# A nanobody against an acidic face of an SMI1/KNR4 family protein

A protein surface crowded with carboxylates is a difficult partner. Covering it strips water from charged groups, and a binder must repay that cost with salt bridges and hydrogen bonds while fitting around the nonpolar groups between them. Such a site, built mostly of strands and loops, lies on an SMI1/KNR4 family protein from Polyangia, approached here by a nanobody. All structures and binding outcomes below are computed predictions, not experimental measurements.

Target sequence: MAKNRIYAACEAMDDDFNFFRGGPPGAAAIAALEAELGRPLPPGHRELVAAAGCVAVVANDKVWPAPQAYEIRPRWQMIRGLELFGVAPSGHPLELAGKRAELVELTEDEDLIPLGKVIGVNRWLCADVDGDVQWWEQDEGAFVDGVVEAVEEFLDQLAKDKQKIKKEGVQRS

Starting nanobody: EVQLVESGGGLVQTGDSLRLSCAASGSDISNKNMAWFRQAPGKQRELVARVTSDDEAHYADFAKVRFTISRDTAKQTVYLQMSSLRPEDTAVYYCAVLASGRKYWGQGTQVTVSS

This is the structural model for those sequences.
């Protein structure tokens, strides 16, 4: 099993979170994805894809209920998880190649590679044409130190926010 | 469109301090993610420092002690204060901003540190 830092961070989330994983692809499948993209996956992300194909971490509904229709919460309470895209069967919701079309529609930028997406808000982890990794959002984005650092920081904050939910419950408007 | 103009680079000696400025126009940068990058000859561009929408500063390991990023919203300018400069800090320094779903770069300013 690969000793990938992203995989380890996902696995270390407690059982108040659900951890989904796809399964390690062969090297040929990763090479095919990179050939389709026209450039390599960023460091950290490529290793995650090699270890697990794709993953998702999402808060358990019993601890952190998903919002119901017409329910409005503070934005931080809408952020309940992270999807990391990669190699998956055609049509799978975590297949990176399938998510690329969705990202192009949102950004009007064919050169962004979708690495992942926050569950609950329209925030994407992307690699741009310069090879820089960033959080993408329509009105604001964020530079990151790298894929590993971005994911670790996100999951650390998510765990802290889950503790707040357990202590105080969700706020409703 | 956002435009970024860096200034303040030059030739300095080892141990000197230098303040780089990045003047922004075409968008309000008060709550934008901004960063300084550098590129030395023959090397990949690397992140030096960044400031978040909430004015939280983050630094690369080589910069943590010696460099300070700050923002002046009244002047629409981001600064990089560099101290204890070393020859390995020689590079073109670039300012960048994330705005309206896009990344914008300045043209860069050369910093050269002699031994």
């Amino acid at each position: 099993m690969a000793k990938n830092r992203i995989y380890a961070a996902c696995e270390a989330m407690d059982d108040d979170f659900n951890f989904f994983r796809g399964g390690p692809p062969g090297a040929a499948a990763i090479a095919a994805l990179e050939a389709e993209l026209g450039r390599p996956l960023p460091p950290g992300h490529r290793e995650l894809v090699a270890a697990a194909g794709c993953v998702a971490v999402v808060a358990n509904d019993k601890v952190w209920p998903a919002p119901q229709a017409y329910e409005i919460r503070p934005r931080w309470q809408m952020i309940r998880g992270l999807e990391l895209f990669g190699v998956a069967p055609s049509g799978h919701p975590l297949e990176l190649a399938g998510k690329r079309a969705e990202l192009v529609e949102l950004t009007e930028d064919e050169d962004l590679i979708p690495l992942g997406k926050v569950i609950g808000v329209n925030r994407w982890l992307c690699a741009d044409v310069d090879g820089d990794v960033q959080w993408w959002e329509q009105d604001e984005g964020a530079f990151v130190d790298g894929v590993v650092e971005a994911v670790e920081e996100f999951l650390d904050q998510l765990a802290k926010d889950k503790q707040k939910i357990k202590k105080e419950g969700v706020q409703r408007s | 469109e956002v435009q970024l103009v860096e200034s303040g680079g030059g030739l300095v000696q080892t141990g000197d301090s230098l303040r780089l400025s990045c003047a922004a126009s075409g968008s309000d940068i008060s709550n934008k993610n901004m960063a300084w990058f550098r590129q030395a000859p023959g090397k990949q561009r690397e992140l030096v420092a960044r400031v978040t929408s909430d004015d939280e500063a983050h630094y690369a390991d080589f910069a943590k002690v010696r460099f300070t990023i700050s923002r002046d919203t009244a002047k629409q300018t981001v600064y990089l204060q560099m101290s204890s400069l070393r020859p390995e800090d020689t590079a073109v320094y670039y300012c960048a901003v994330l705005a309206s779903g896009r990344k914008y770069w300045g043209q860069g300013t050369q910093v050269t540190v002699s031994s």

Numbering is sequential along each chain and follows no antibody scheme. Binder residues discussed here are numbered up to 105, and target residues from 107 onward. Each mutant is made from, and compared with, the working design, meaning the best so far.

## 1. S100→Y and K103→D

S100→Y with K103→D leaves the binder's predicted hold on the target far looser than the starting design's. In CDR3, S100 only grazes target Q138 and D139, but K103 forms salt bridges with D128, D130 and D132 and lies against F143. The mutant has no reliable pose. Placing a carboxylate among these aspartates probably turns attraction into repulsion, though the tyrosine may also contribute.

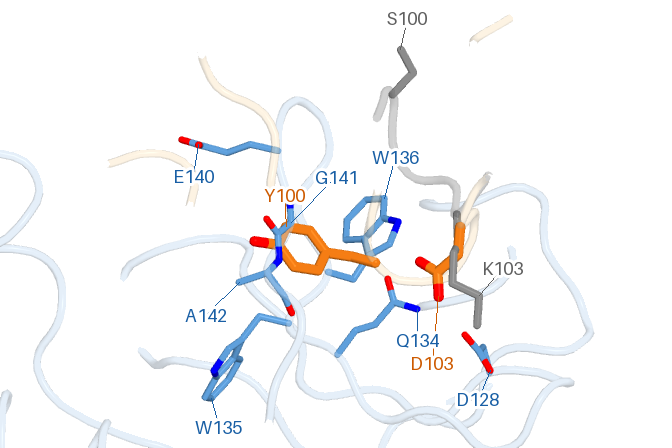
S100→Y and K103→D laid onto the earlier pose near target D128, Q134 and W136, with old side chains gray, new ones orange and target residues blue. These views use one predicted model apiece and draw its polar contacts as dashes; only those that persist from model to model count as bonds in the text.

## 2. V97→I and L98→I

In silico, the affinity of the V97→I, L98→I mutant declines relative to the working design. CDR3 position 97 still only brushes target F143, and I98 covers Q134, G141, A142 and F143 as leucine does. However, binder G101 loses its backbone hydrogen bond to target W136, so these small changes in shape may disturb the loop.

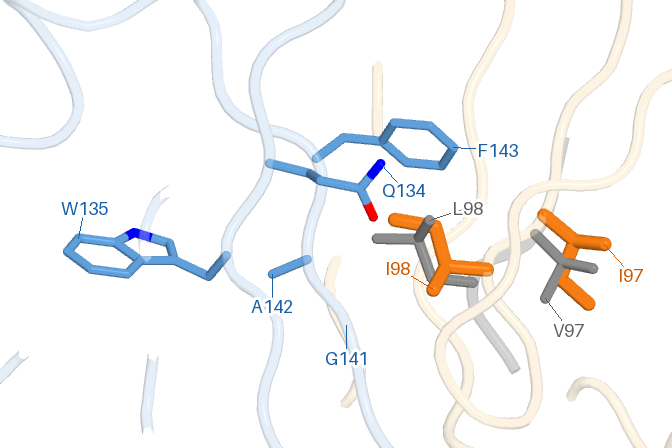
V97→I and L98→I near target Q134, G141, A142 and F143.

## 3. N33→E and K103→R

If N33→E and K103→R are introduced, binding is predicted to weaken sharply. N33, in CDR1, hydrogen-bonds to the backbone of target G141 and F143 and rests against A142. Glutamate adds length and negative charge there, while arginine keeps the charge of K103 but broadens its tip. Either could explain why no convincing complex emerges.

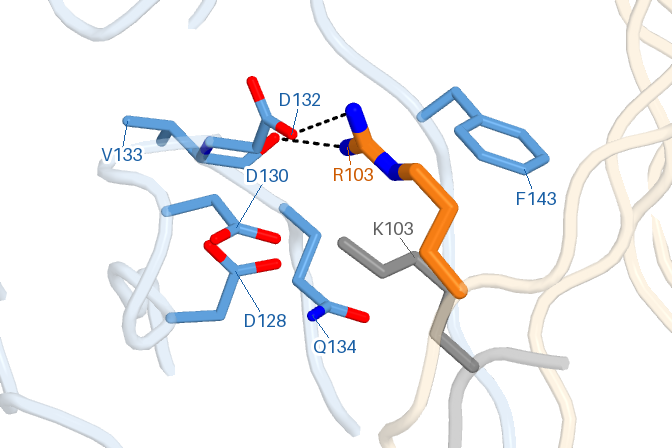
K103→R beside target D128, D130, D132 and F143.

## 4. A99→I and S100→H

For A99→I with S100→H, the prediction is that binding improves. Neither alanine nor isoleucine at 99 makes lasting contact with the target. H100, unlike the serine, lies against target D139 and hydrogen-bonds to its side chain and backbone, while the backbone bond of G101 moves from W136 to Q134. The imidazole's new contacts are a plausible cause, but I99 could also shape CDR3. Both mutations enter the working design.

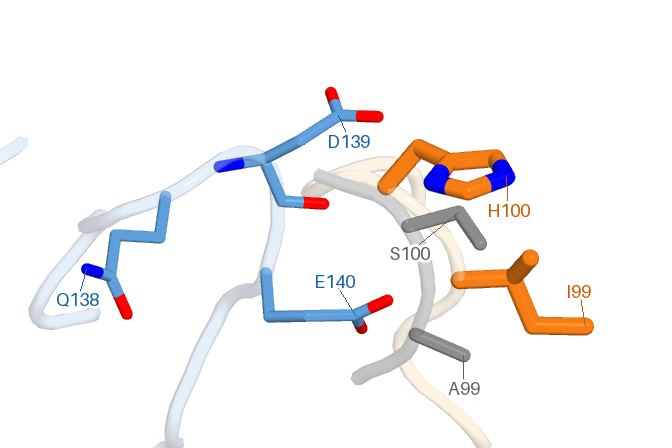
A99→I and S100→H near target Q138, D139 and E140.

## 5. N33→R and A35→M

N33→R with A35→M leaves the modelled grip much looser than the working design's. N33 sits against target G141 and A142, and its CDR1 neighbour A35 touches F143. With both enlarged, no dependable pose is found. Crowding seems likely, and a positive charge is evidently not enough, even on an acidic target.

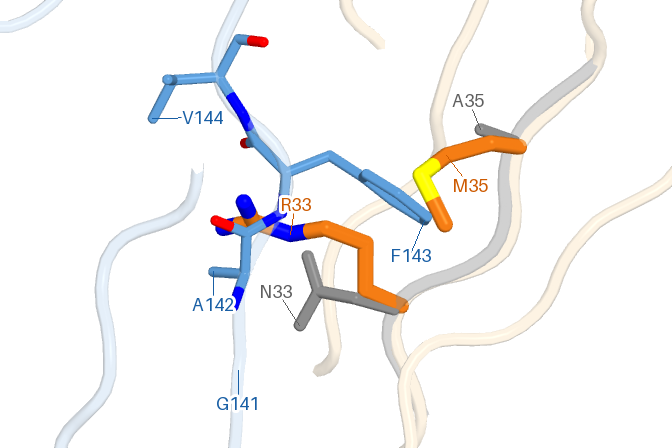
N33→R and A35→M laid onto the earlier pose beside target G141, A142, F143 and V144.

## 6. A96→P and L98→K

The computed affinity of the A96→P, L98→K mutant falls far below that of the working design. A96 only skims target F143, whereas L98 covers it along with Q134, G141 and A142. The mutant cannot be placed with confidence. Lysine brings charge to a largely nonpolar contact, and proline removes a backbone NH at the base of CDR3; either may be responsible.

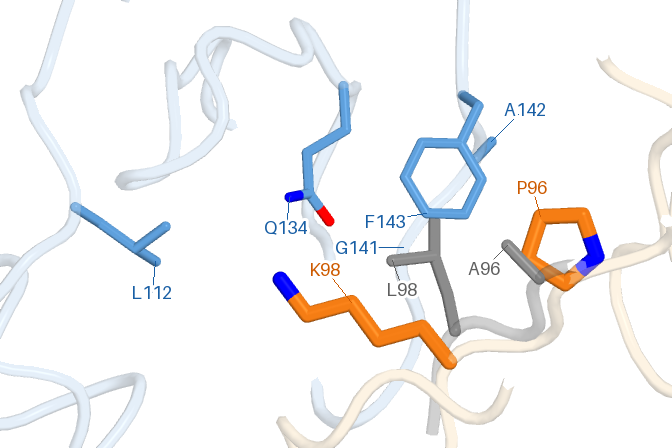
A96→P and L98→K near target Q134, G141, A142 and F143.

## 7. N33→D and G101→N

With N33→D and G101→N, binding is expected to weaken. D33 exchanges a hydrogen bond to the backbone of target G141 for one to F143. N101 gives up glycine's bond to Q134, instead touching W136 and bonding to the backbone of E137 and G141. Binder H100 loses its side-chain contacts with D139, and framework F37 leaves D132, losses that may outweigh the gains.

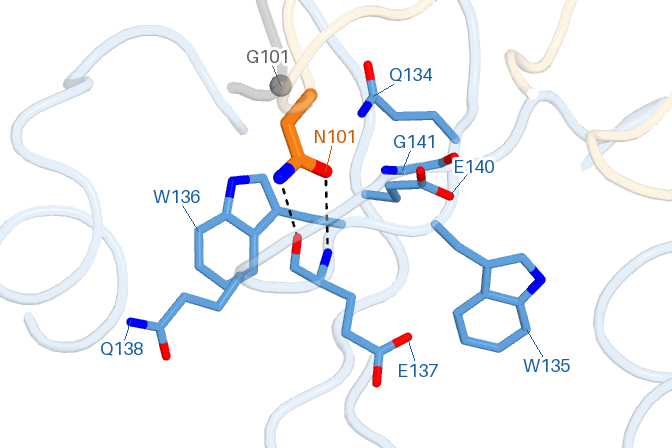
G101→N among target Q134, W136, E137 and G141.

## 8. L98→I and G101→L

The predicted result of L98→I with G101→L is that binding deteriorates greatly. I98 again keeps leucine's partners. L101 reaches target T107 and W136, but the backbone bond to Q134 disappears, as do the hydrogen bonds from H100 to D139. The added nonpolar contact apparently fails to repay the lost polar ones, and I98 may share the blame.

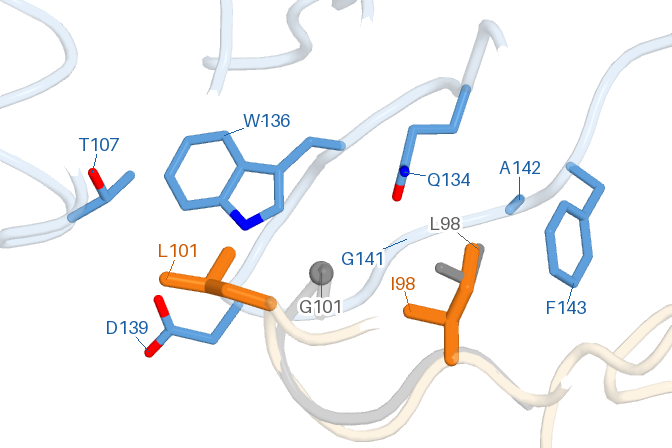
L98→I and G101→L near target T107, Q134, W136 and F143.

## 9. N33→Y and G101→S

N33→Y with G101→S leaves the predicted hold far looser. S101 keeps the backbone bond to target Q134 and adds a hydrogen bond to D109. Y33 still touches A142 but loses both bonding and packing with G141. Since the serine's contacts look favorable, suspicion falls on the bulky ring at 33, although the mutations are not tested apart.

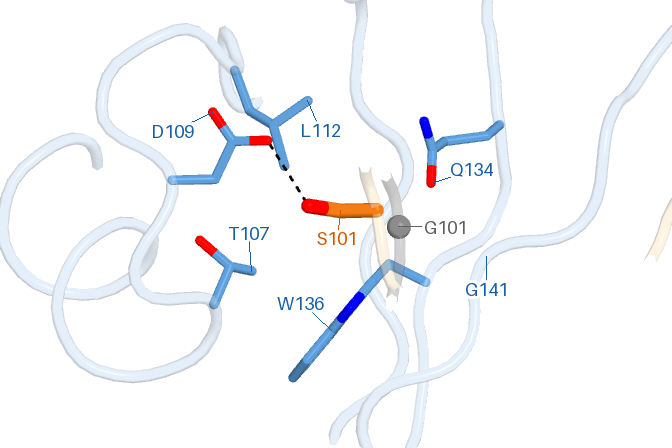
G101→S near target D109, Q134 and W136.

## 10. K32→M and A35→S

In silico, the K32→M, A35→S mutant has much lower affinity than the working design, and no credible pose. In CDR1, K32 only brushes target E140, while the methyl of A35 meets F143. Losing a positive charge near an acid may matter, as may setting a hydroxyl against a phenyl ring.

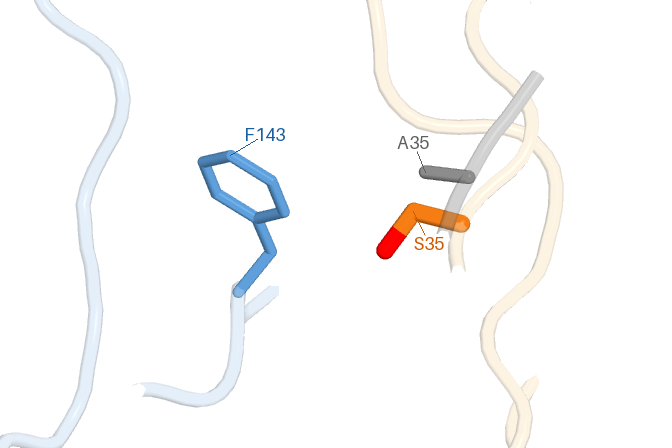
A35→S beside target F143.

## 11. N33→F and L98→Y

If N33→F and L98→Y are introduced, predicted binding drops steeply. Both original residues lie against target G141 and A142, and N33 also bonds to the backbone there. The mutant yields no trustworthy complex, suggesting that this shared surface cannot accommodate both rings.

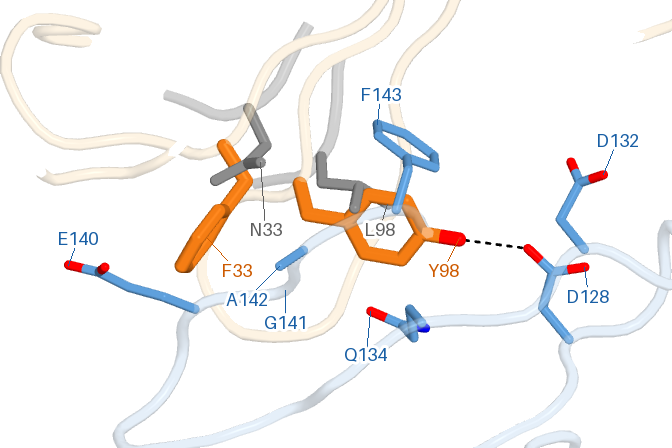
N33→F and L98→Y around target Q134, G141, A142 and F143.

## 12. N33→I and R102→Q

For N33→I with R102→Q, modelled binding deteriorates severely. I33 cannot reproduce asparagine's bond to target G141 and settles against F143 and V144. Q102, in CDR3, loses arginine's bond to the E108 backbone and only skims F143. The binder shifts, and A35 and F37 both leave F143. The original polar side chains may help keep the partners aligned.

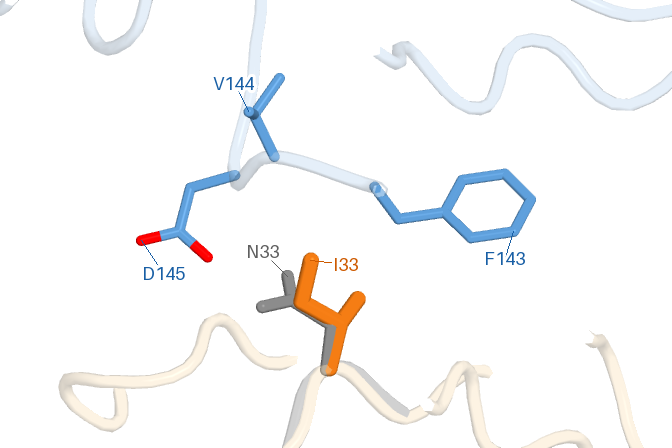
N33→I beside target F143, V144 and D145, with the old binder laid onto the new pose.

## 13. D55→N and G101→Y

D55→N with G101→Y leaves the predicted hold tighter than the working design's. Position 55, in CDR2, has no persistent target contact before or after. Y101 keeps the backbone bond to target Q134, spreads across T107, D109, L112, W136 and D139, and hydrogen-bonds to D109. Binder H100 gains bonds to E140 and G141.

Tyrosine offers both a broad ring and a polar tip, which plausibly suits this mixed patch better than leucine, serine or asparagine. Removing the negative charge at 55 may also help from a distance. Both mutations are carried forward.

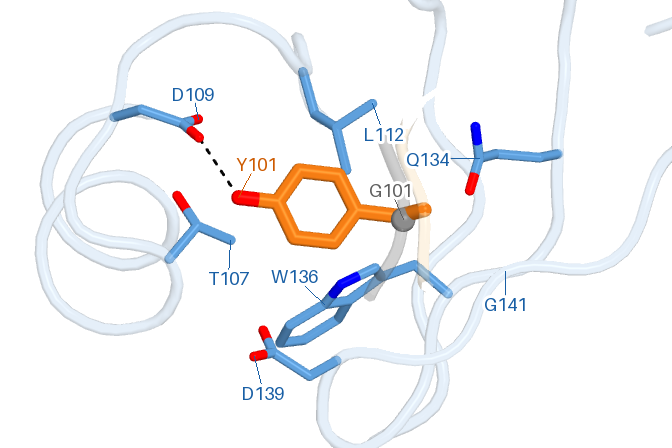
G101→Y among target T107, D109, L112, Q134 and W136.

## 14. L98→R and R102→N

The computed affinity of the L98→R, R102→N mutant declines steeply. R98 gains a salt bridge with target D128 but leaves A142. R102, which in the working design now pairs with D109 and D111, becomes an asparagine without a stable partner, and H100 loses E140. The new ion pair seems a poor exchange for those contacts.

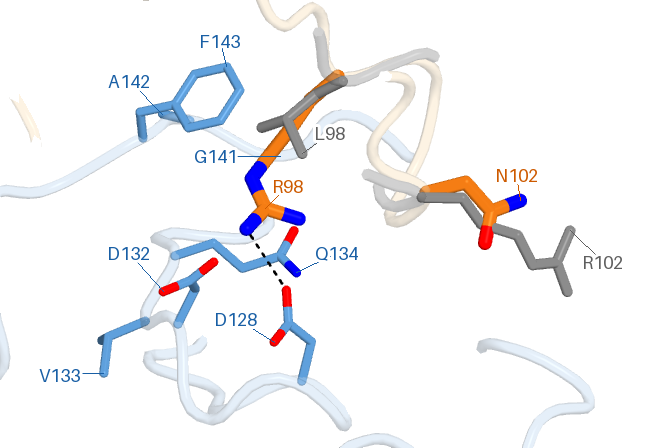
L98→R and R102→N, with target D128, Q134, G141 and F143.

## 15. Y101→K and K103→N

With Y101→K and K103→N, binding is expected to weaken greatly, and the pose becomes indeterminate. The mutant removes both the ring lying on target L112 and W136 and the ammonium group serving D128, D130 and D132. Net charge is unchanged, which suggests that placement and shape matter more than the total.

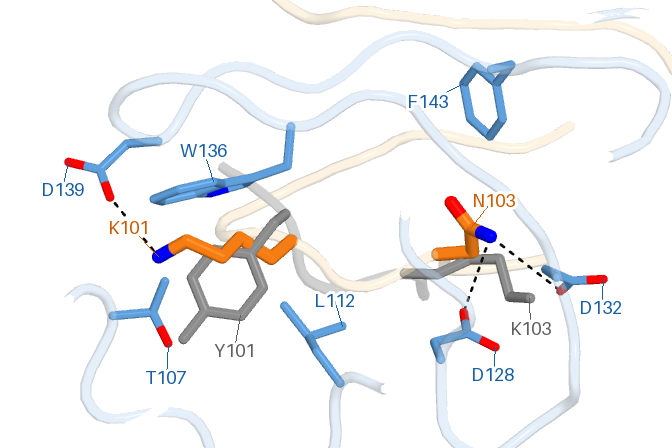
Y101→K and K103→N near target L112, D128, D132 and W136.

## 16. N33→Y and Y101→N

The prediction for N33→Y with Y101→N is that binding deteriorates markedly. Y33 keeps contact with target A142 and F143 but loses the bond to G141. N101 retains Q134 and W136 and bonds to the backbone of E137 and G141, yet no longer reaches T107, D109 or L112. H100 also loses E140 and G141. The new bonds apparently cannot make up for these losses.

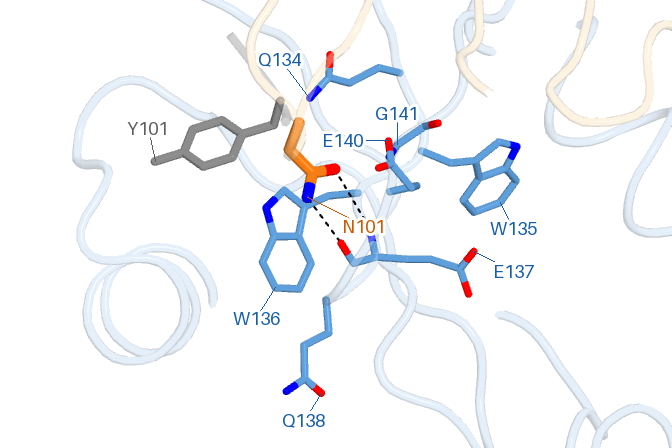
Y101→N near target Q134, W136, E137 and G141.

## 17. N33→S and H100→S

N33→S with H100→S leaves the modelled hold tighter. S33 stays against target A142 and bonds to the backbone of F143 instead of G141. S100, the starting residue restored, gives up E140 but keeps the backbone bond to G141, touches D139 and hydrogen-bonds to W136. Elsewhere, binder S53 bonds to E140, R50 meets V144 and F37 regains D132. Smaller side chains may let the surfaces settle together, though neither mutation can be credited alone. Both join the working design.

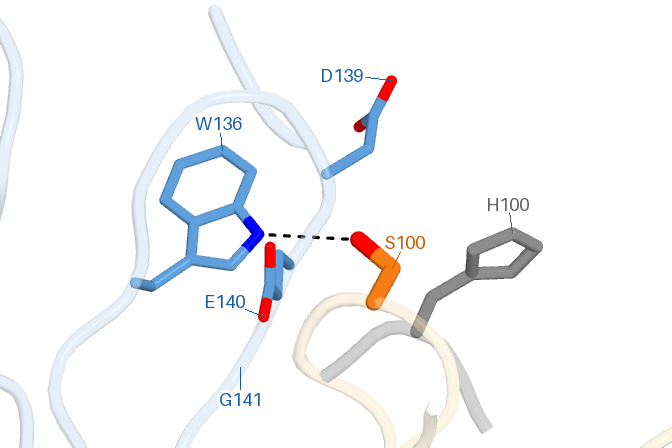
H100→S near target W136, D139, E140 and G141.

## 18. S33→F and S100→P

In silico, the affinity of the S33→F, S100→P mutant falls far below the working design's. F33 touches target G141 and A142 but loses the bond to F143. P100 rests on W136 and D139, but it has neither a hydroxyl nor a backbone NH, and the bonds to W136 and G141 vanish. Y101 also loses D109. Packing appears to be a poor substitute for these hydrogen bonds.

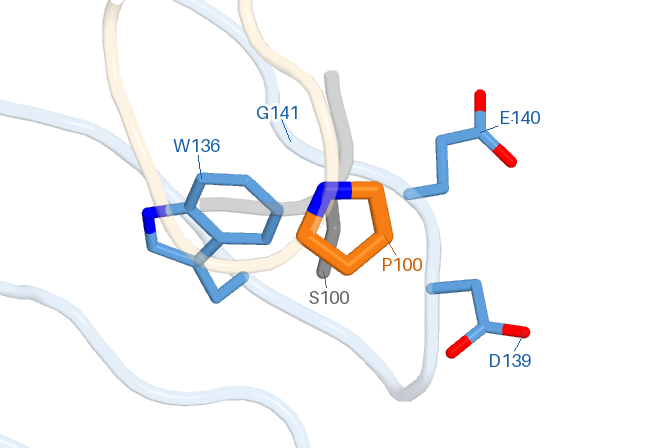
S100→P near target W136, D139, E140 and G141.

## What this target wants from a binder

The best design overall is mutant 17, which carries N33→S, D55→N, A99→I and G101→Y. It has a confidently modelled interface and is predicted to bind far better than the starting nanobody.

Final sequence: EVQLVESGGGLVQTGDSLRLSCAASGSDISNKSMAWFRQAPGKQRELVARVTSDNEAHYADFAKVRFTISRDTAKQTVYLQMSSLRPEDTAVYYCAVLISYRKYWGQGTQVTVSS

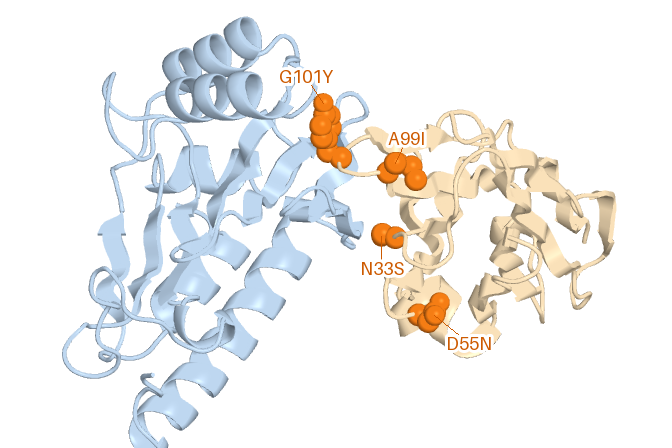
The final complex, with the target pale blue, the binder pale orange and side chains that differ from the start as orange spheres.

Because mutations come in pairs, preferences at single positions remain inferences. The predictions favor a nonpolar seat for target F143, formed by binder A35, F37, A96 and L98. Around it they favor well-placed positive charges: K103 against target D128, D130 and D132, R102 against D109 and D111, R45 against D132, and R50 against D145.

At binder position 101 they favor tyrosine, which covers target T107, L112 and W136 while bonding to D109. Position 33 suits a small, neutral side chain that bonds to the target backbone, and position 100 a hydrogen-bonding residue such as serine or histidine. N55 and I99 accompany predicted gains without steady target contact, so their roles are uncertain.

The predictions argue against bulk or charge at 33, proline at 96 or 100, and replacement of A35, L98, R102 or K103, even by close relatives. New contacts appear to help most when the surrounding hydrogen bonds and salt bridges are preserved or replaced in kind.